Side-chain choices in a minibinder for a Bacteroidales peptidase-domain protein

The starting design is a 78-residue minibinder that sets a helix and part of its β-sheet against the target, a Peptidase S24/S26A/S26B/S26C domain-containing protein from Bacteroidales.

Starting design: MYELIVEVVPLDGGKVYGVSVQFYDEDGNLFAIEEIDVISKTKEEALEVARRLAKLYRKYLKSQGFLRLRVRVKVRRQ

Target: MRSVTLPNEVMLPEVAKMLSEGKQITIRAKGNSMLPFIVGGRDSVVLEKREVYNIGDIVLAEIGSKQFVLHRILKMDNEQVILMGDGNVSGVERCHKENICGLAITIIHKGKPVDCHSRREYRKALLWRKLLPVRRYLLAIYRQTI

Structure prediction before any mutation:
């Protein structure tokens, strides 16, 4: 049985182009690199291009030729953006600000919308970042519940 | 001839629209189905997305050896 699913390196450049045109695009999350906040295969993410991005934002970013991630901004200055998936225990991605294609404004989780920009969600993300030393164990427990 | 149908699907009573992709083999049997969860507020936006996906699929599948391929865009009725 063959898959008809377009590879990300084919699909996501087109999504990025639509975002650059000012369209709001919803895509199904496919990987689990943003656990526990985004569950691949089940959750969808509403994306929209913005002119300004902040530390703690979840963004779609092009990190290489037709290579994209949907990850959280860890650090940012005038030259560089550093990204990390919430489900990763090590490793980061680097890009420039112009490589950010869009902001994740809403996560549709089990059919229910979650505003990614609420004060509560930013505080959860900050706590999760501080828990990095034990994240491996927390994710292992979490994966058993889903 | 293989056939790929990119279908705009009304959801939530027609308040939003998604896209489904159906792939048929040369005998007309459904070979694969993919729900692309691209949700748009209007039918017009969903059709534009569907047409762009159809072009993208045509180019990709031809590059993968599906040279006898027909691609159509449809709107599913409620």
């Amino acid at each position: 049985m063959r898959s008809v699913t377009l590879p990300n390196e084919v699909m996501l450049p087109e999504v990025a182009k639509m975002l650059s045109e000012g369209k709001q695009i919803t895509i199904r999350a496919k990987g689990n690199s943003m656990l526990p906040f985004i569950v691949g295969g089940r959750d969808s993410v509403v994306l929209e291009k913005r002119e300004v991005y902040n530390i703690g934002d979840i963004v779609l970013a092009e990190i290489g030729s037709k290579q994209f991630v949907l990850h959280r901004i860890l650090k940012m200055d005038n030259e560089q953006v550093i990204l990390m998936g919430d489900g990763n225990v090590s490793g980061v991605e680097r890009c420039h600000k112009e490589n950010i294609c869009g902001l994740a404004i809403t996560i549709i989780h089990k059919g229910k919308p979650v505003d990614c920009h609420s004060r509560r969600e930013y505080r959860k993300a900050l706590l999760w970042r501080k828990l990095l030393p034990v994240r491996r164990y927390l994710l292992a427990i979490y994966r058993q519940t889903i | 001839m293989y056939e790929l149908i990119v279908e705009v699907v009304p959801l939530d009573g027609g308040k939003v629209y998604g896209v489904s992709v159906q792939f048929y083999d040369e005998d007309g049997n459904l070979f694969a189905i993919e729900e692309i969860d691209v949700i748009s507020k209007t039918k017009e936006e969903a059709l534009e997305v569907a047409r762009r996906l159809a072009k993208l699929y045509r180019k990709y599948l031809k590059s993968q050896g599906f040279l006898r391929l027909r691609v159509r865009v449809k709107v599913r009725r409620q």

The binder's helix lies along the target helix carrying V10, M11, E14 and M18, while its strands reach target V4, in the N-terminal loop, and target T26, in a strand. The structures are computer-generated, and every effect on binding is predicted from them, not measured. Each round makes mutations in the parent, the best design so far, and is compared with it. Mutations always refer to the binder.

1. What happens when V38N in strand 4 is combined with L56Y in the helix? Predicted binding is much weaker, and the parent stays. Binder L56 rests against target L6, V10 and E14, while V38 only grazes target I25 and T26. The variant cannot be placed reliably on the target. Tyrosine may be too bulky between the helices, but either mutation could be responsible.

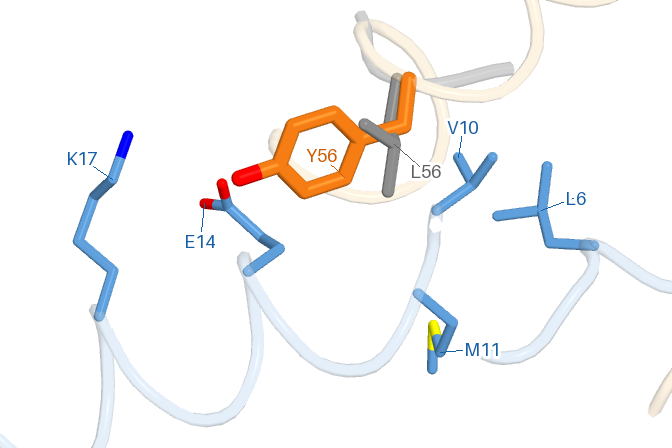
L56Y is laid onto the parent's pose near target L6, V10, M11 and E14, with the old side chain gray, the new one orange and target residues blue. In every panel, a dashed line is a polar contact in that particular model; a bond that most other predictions lack is treated as absent in the text.

2. How does L56V fare at the same helix position? It comes out far ahead in the prediction and becomes the parent. Valine keeps the contacts with target V10 and E14 but releases L6. The binder shifts: its Y60 also leaves target L6, and its E48 stops packing against target K23, while binder V21, A32 and E34 all gain contact with that leucine. The shorter side chain probably lets the sheet settle against the target's loop.

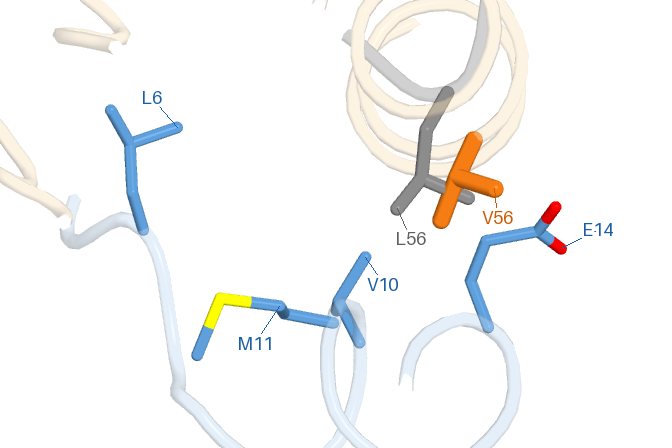
L56V is shown with target L6, V10, M11 and E14.

3. What follows from E34H in strand 3 together with Q64R in the helix? Predicted binding is essentially unchanged, so neither is kept. Histidine still touches target L6, and exchanges a salt bridge to target K30 for a hydrogen bond to target N8, perhaps an even trade. Binder residue 64 only brushes target R2 either way, and binder I39 gains contact with target T26.

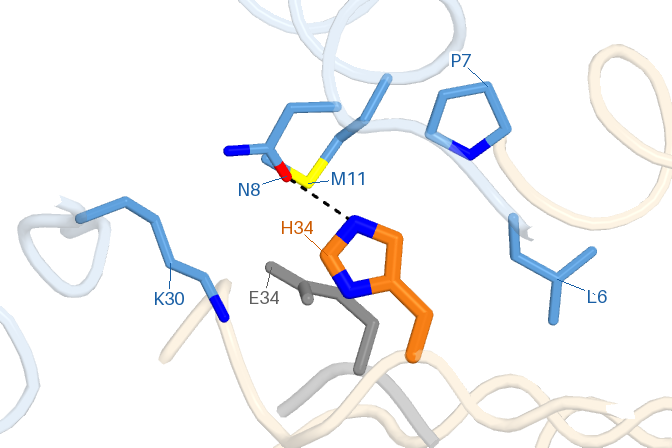
E34H appears beside target L6, N8 and K30.

4. Does F66M, in a binder loop, help or hurt? The predicted effect is negative. Phenylalanine lies against target V4, whereas methionine reaches target M1 instead. Although binder I39 picks up target T26, a flexible chain may be a poor substitute for a broad ring covering the valine.

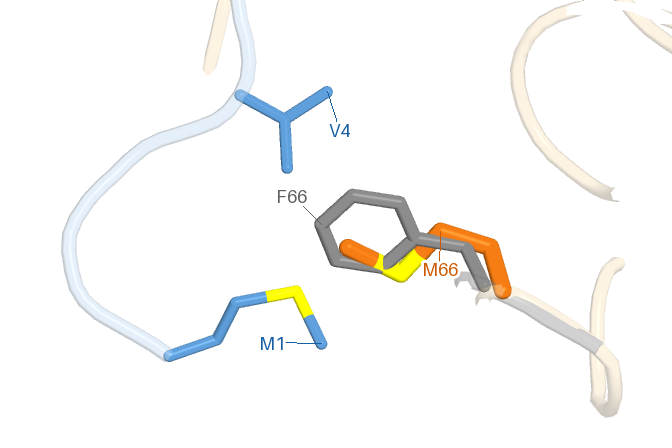
F66M is drawn with target M1 and V4.

5. What does R52Y do in the helix? It is expected to reduce affinity sharply. Binder R52 lies across target E14 and M18 and forms salt bridges with target E14 and E21. No dependable pose emerges for the variant, but a neutral ring cannot supply that charge pairing, which is the likely cost.

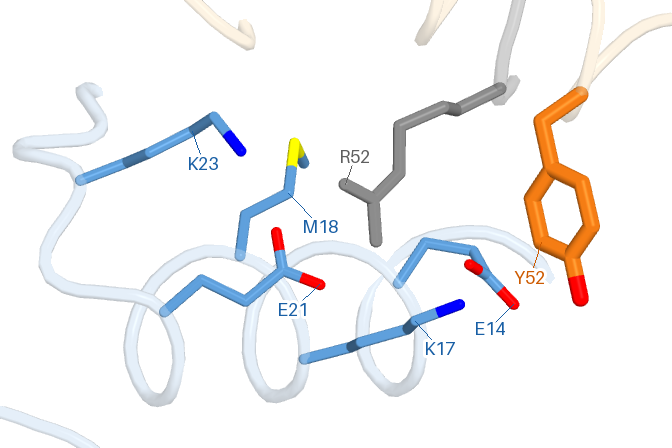
R52Y is seen with target E14, M18, E21 and K23.

6. How do V8I in strand 1 and S40L in strand 4 compare with the parent? The pair comes out behind in the prediction. Neither position touches the target consistently, before or after, so the contacts do not explain the result.

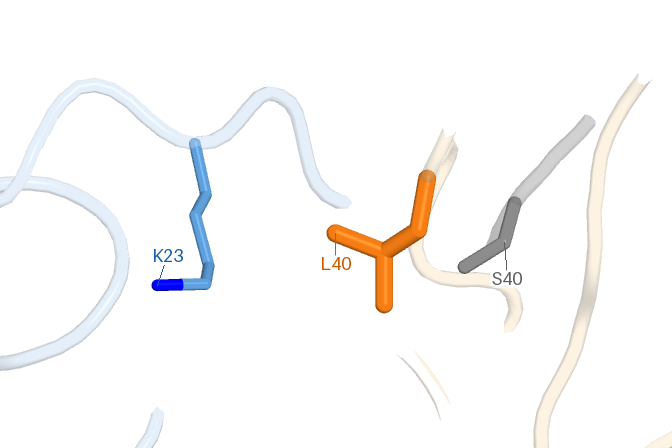
S40L is shown near target K23.

7. What about R52K, which keeps the positive charge in the helix? Predicted binding is far weaker. Lysine still lies against target E14 and M18 and pairs with target E21, but loses the salt bridge to E14 and sits near the like charge of target K23. Binder I39 gains contact with target T26. Arginine's longer reach and broad guanidinium group seem necessary to engage both glutamates together.

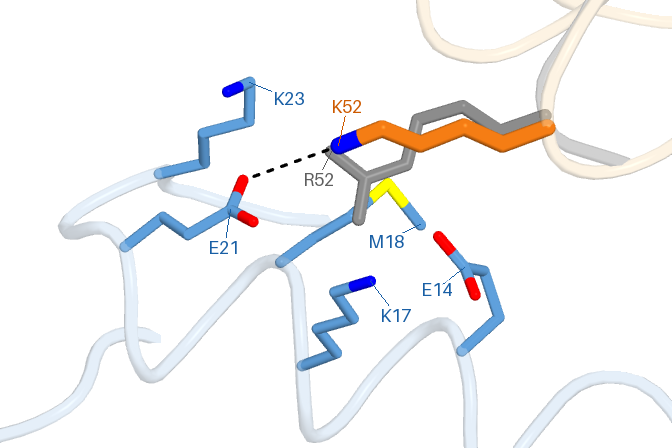
R52K appears among target E14, M18, E21 and K23.

8. Where does the helix mutation V56H leave the design? It falls far behind in the prediction. Valine fits against target V10 and E14, and the histidine variant has no trustworthy placement. Since valine also outperforms leucine, this spot probably has room for only a compact side chain.

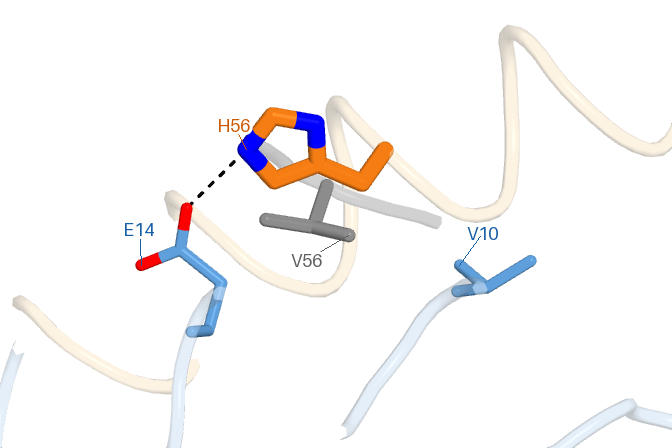
V56H is drawn beside target V10 and E14.

9. What is the effect of A32I in strand 3 with D37S in strand 4? Together they are expected to reduce affinity. Alanine touches target V4, T5 and L6; isoleucine misses T5, and binder V21 and E34 lose target L6. Serine gives up aspartate's salt bridge to target R28 and hydrogen bond to target S44, making a main-chain hydrogen bond with R28 instead. Crowding, lost charge pairing or both could be at work.

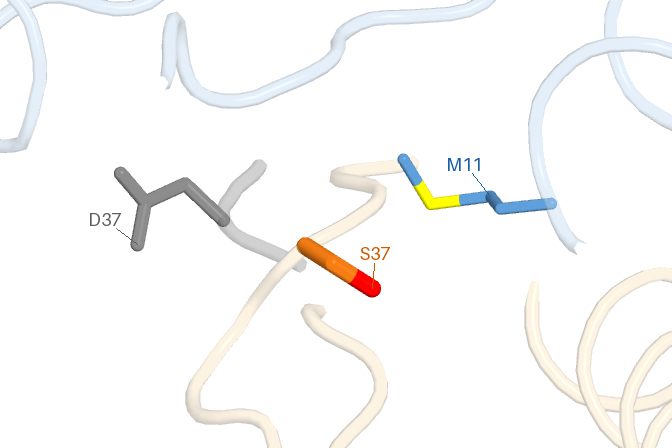
D37S is shown near target M11, with the parent laid onto the new pose.

10. How does the interface respond to L61F in the helix? Predicted binding is weaker. Both side chains touch target L6, and binder I39 adds contact with target T26, so the contacts offer no clear cause. The rigid ring may simply fit less well than leucine.

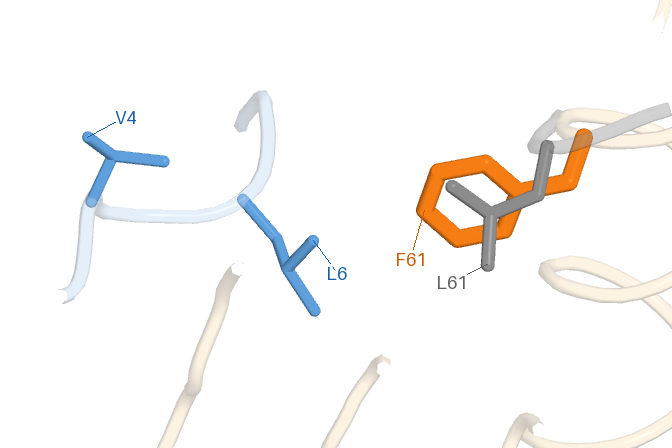
L61F appears with target V4 and L6.

11. What does A32L do on its own in strand 3? Its predicted effect is strongly negative. Leucine meets the same target residues as alanine, V4, T5 and L6, and binder I39 gains target T26. No lost contact accounts for the drop, though the extra bulk may strain a close fit between sheet and loop.

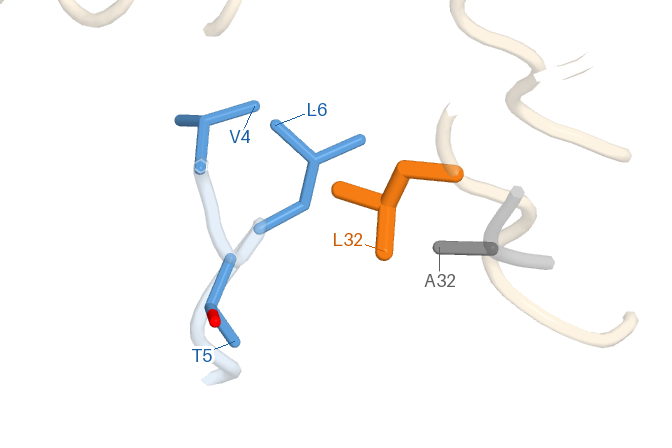
A32L is seen against target V4, T5 and L6.

12. How do F31L and E34R, both in strand 3, fare together? They are expected to enhance affinity, and both pass into the parent. Arginine keeps contact with target L6, extends to target N8 and M11, and hydrogen-bonds to N8 and the L6 backbone. In exchange, the salt bridge to target K30 becomes a meeting of like charges. Binder L31 only skims target V4, which F31 covered, and binder I39 gains target T26. Arginine's new bonds plausibly outweigh the losses, but neither mutation is tested alone.

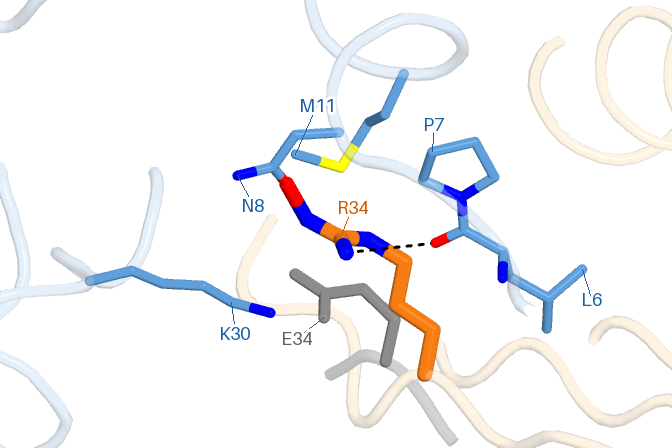
E34R is shown with target L6, N8, M11 and K30.

13. What comes of V38H in strand 4? The predicted effect is neutral, and the parent keeps valine. Valine lies at the fringe of target M11, V15 and I25 to I27, whereas histidine presses against target I25 and T26 and hydrogen-bonds to the T26 backbone. The cost of taking a polar ring out of water may cancel those gains.

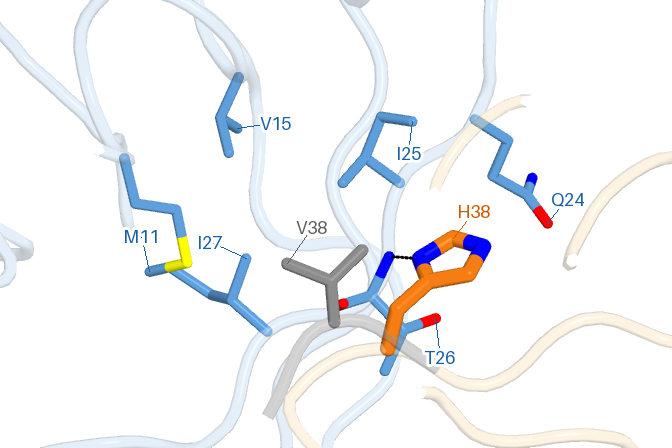
V38H appears beside target M11, V15, I25, T26 and I27.

14. How does Y57L in the helix compare? It comes out far behind in the prediction. Tyrosine spans target L6, V10 and M11 and hydrogen-bonds to the backbone of target P7. Leucine retains only V10, and binder L61 loses target L6 as well. The site appears to need the ring's reach, its hydroxyl or both.

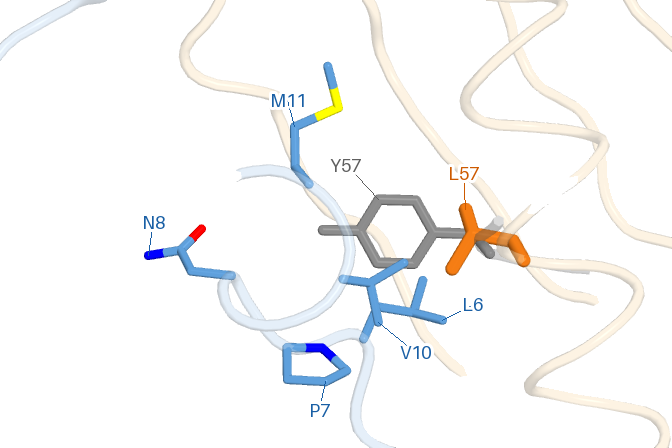
Y57L is drawn with target L6, P7, V10 and M11.

15. What happens when A32Q puts a polar side chain in strand 3? Predicted binding is weaker. Glutamine hydrogen-bonds to the backbone of target T5 and L6 but loses target V4, and binder R34 no longer packs against target N8. As with isoleucine and leucine, size may be the difficulty, perhaps partly offset here by the new bonds.

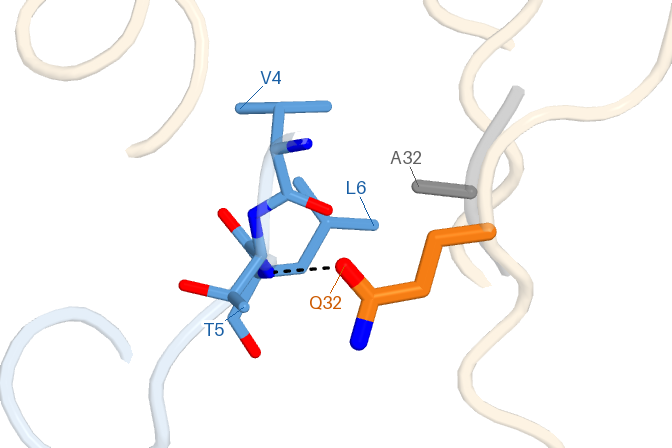
A32Q is shown beside target V4, T5 and L6.

16. What does I39P do in strand 4? A large reduction in affinity is expected. Isoleucine rests on target T26, and their backbones share a hydrogen bond. Proline touches target Q24 instead, binder D37 takes up a backbone bond with target T26, and binder A32 loses target V4. Lacking an amide hydrogen, proline probably disturbs the pairing between binder and target strands.

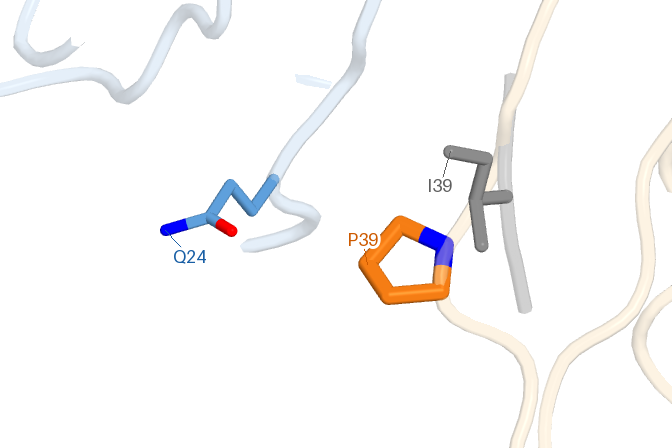
I39P appears near target Q24, with the parent laid onto the new pose.

17. How does I36N, in the loop between strands 3 and 4, turn out? Predicted binding is stronger, and this variant becomes the parent. Isoleucine's contact with target M11 gives way to a backbone hydrogen bond to target R28, and neighboring binder E35 gains one too. Asparagine is common in turns and may help the loop present its backbone to the arginine.

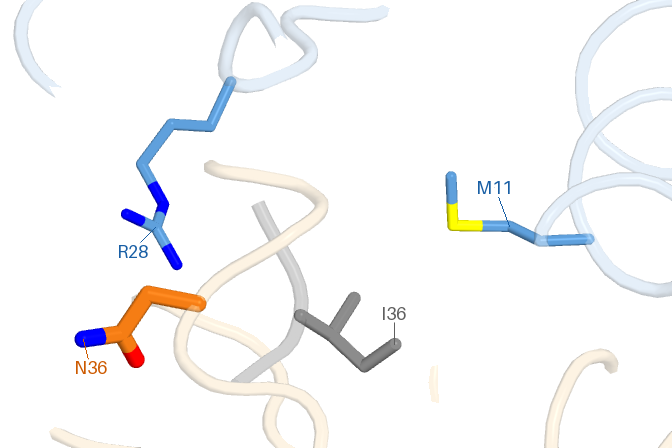
I36N is seen with target M11 and R28.

18. What does R52Y do in the helix of this parent? The predicted effect is again strongly negative. Tyrosine touches target E14 but loses target M18 and the salt bridges to E14 and E21. Farther away, binder F23 leaves target L6, binder F66 leaves target R2, and binder N36 loses its bond to target R28. Removing a like charge near target K23 apparently cannot make up for the lost anchor.

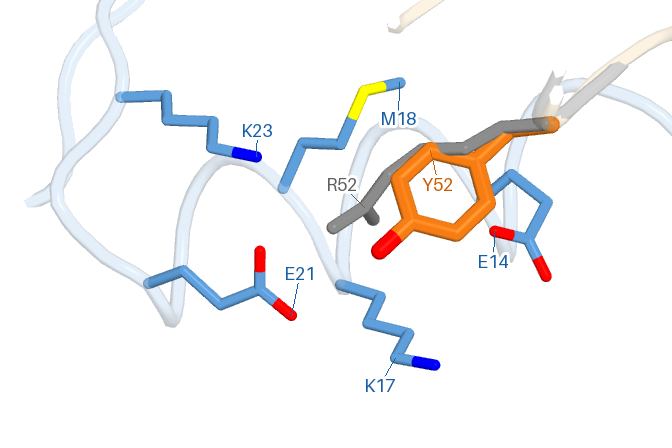
R52Y is drawn among target E14, K17, M18, E21 and K23.

The best design overall is the variant from round 17, carrying F31L, E34R, I36N and L56V. It comes out far ahead of the start in the prediction, with a confidently modelled interface.

Final design: MYELIVEVVPLDGGKVYGVSVQFYDEDGNLLAIRENDVISKTKEEALEVARRLAKVYRKYLKSQGFLRLRVRVKVRRQ

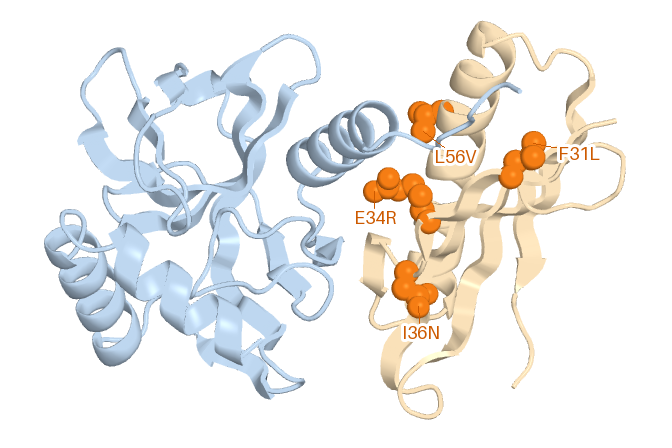
The whole final complex is shown with the target pale blue, the binder pale orange and the side chains that differ from the start as orange spheres.

Against the target's helix, the predictions favor arginine at binder position 52 to bridge target E14 and E21, a compact valine at 56, and tyrosine at 57 to span target L6, V10 and M11. Along the target's N-terminal loop, they favor a small alanine at binder position 32, leucine at 61 and phenylalanine at 66. Arginine at 34, which hydrogen-bonds to target L6 and N8, is favored in combination with leucine at 31.

At the target's strand, the preferred design relies on backbone hydrogen bonds, with binder N36 engaging target R28 and binder I39 pairing with target T26. The predictions disfavor larger side chains at binder positions 32 and 56, lysine or tyrosine at 52, leucine at 57 and proline at 39. Added contacts alone, as with histidine at 38, need not improve predicted binding.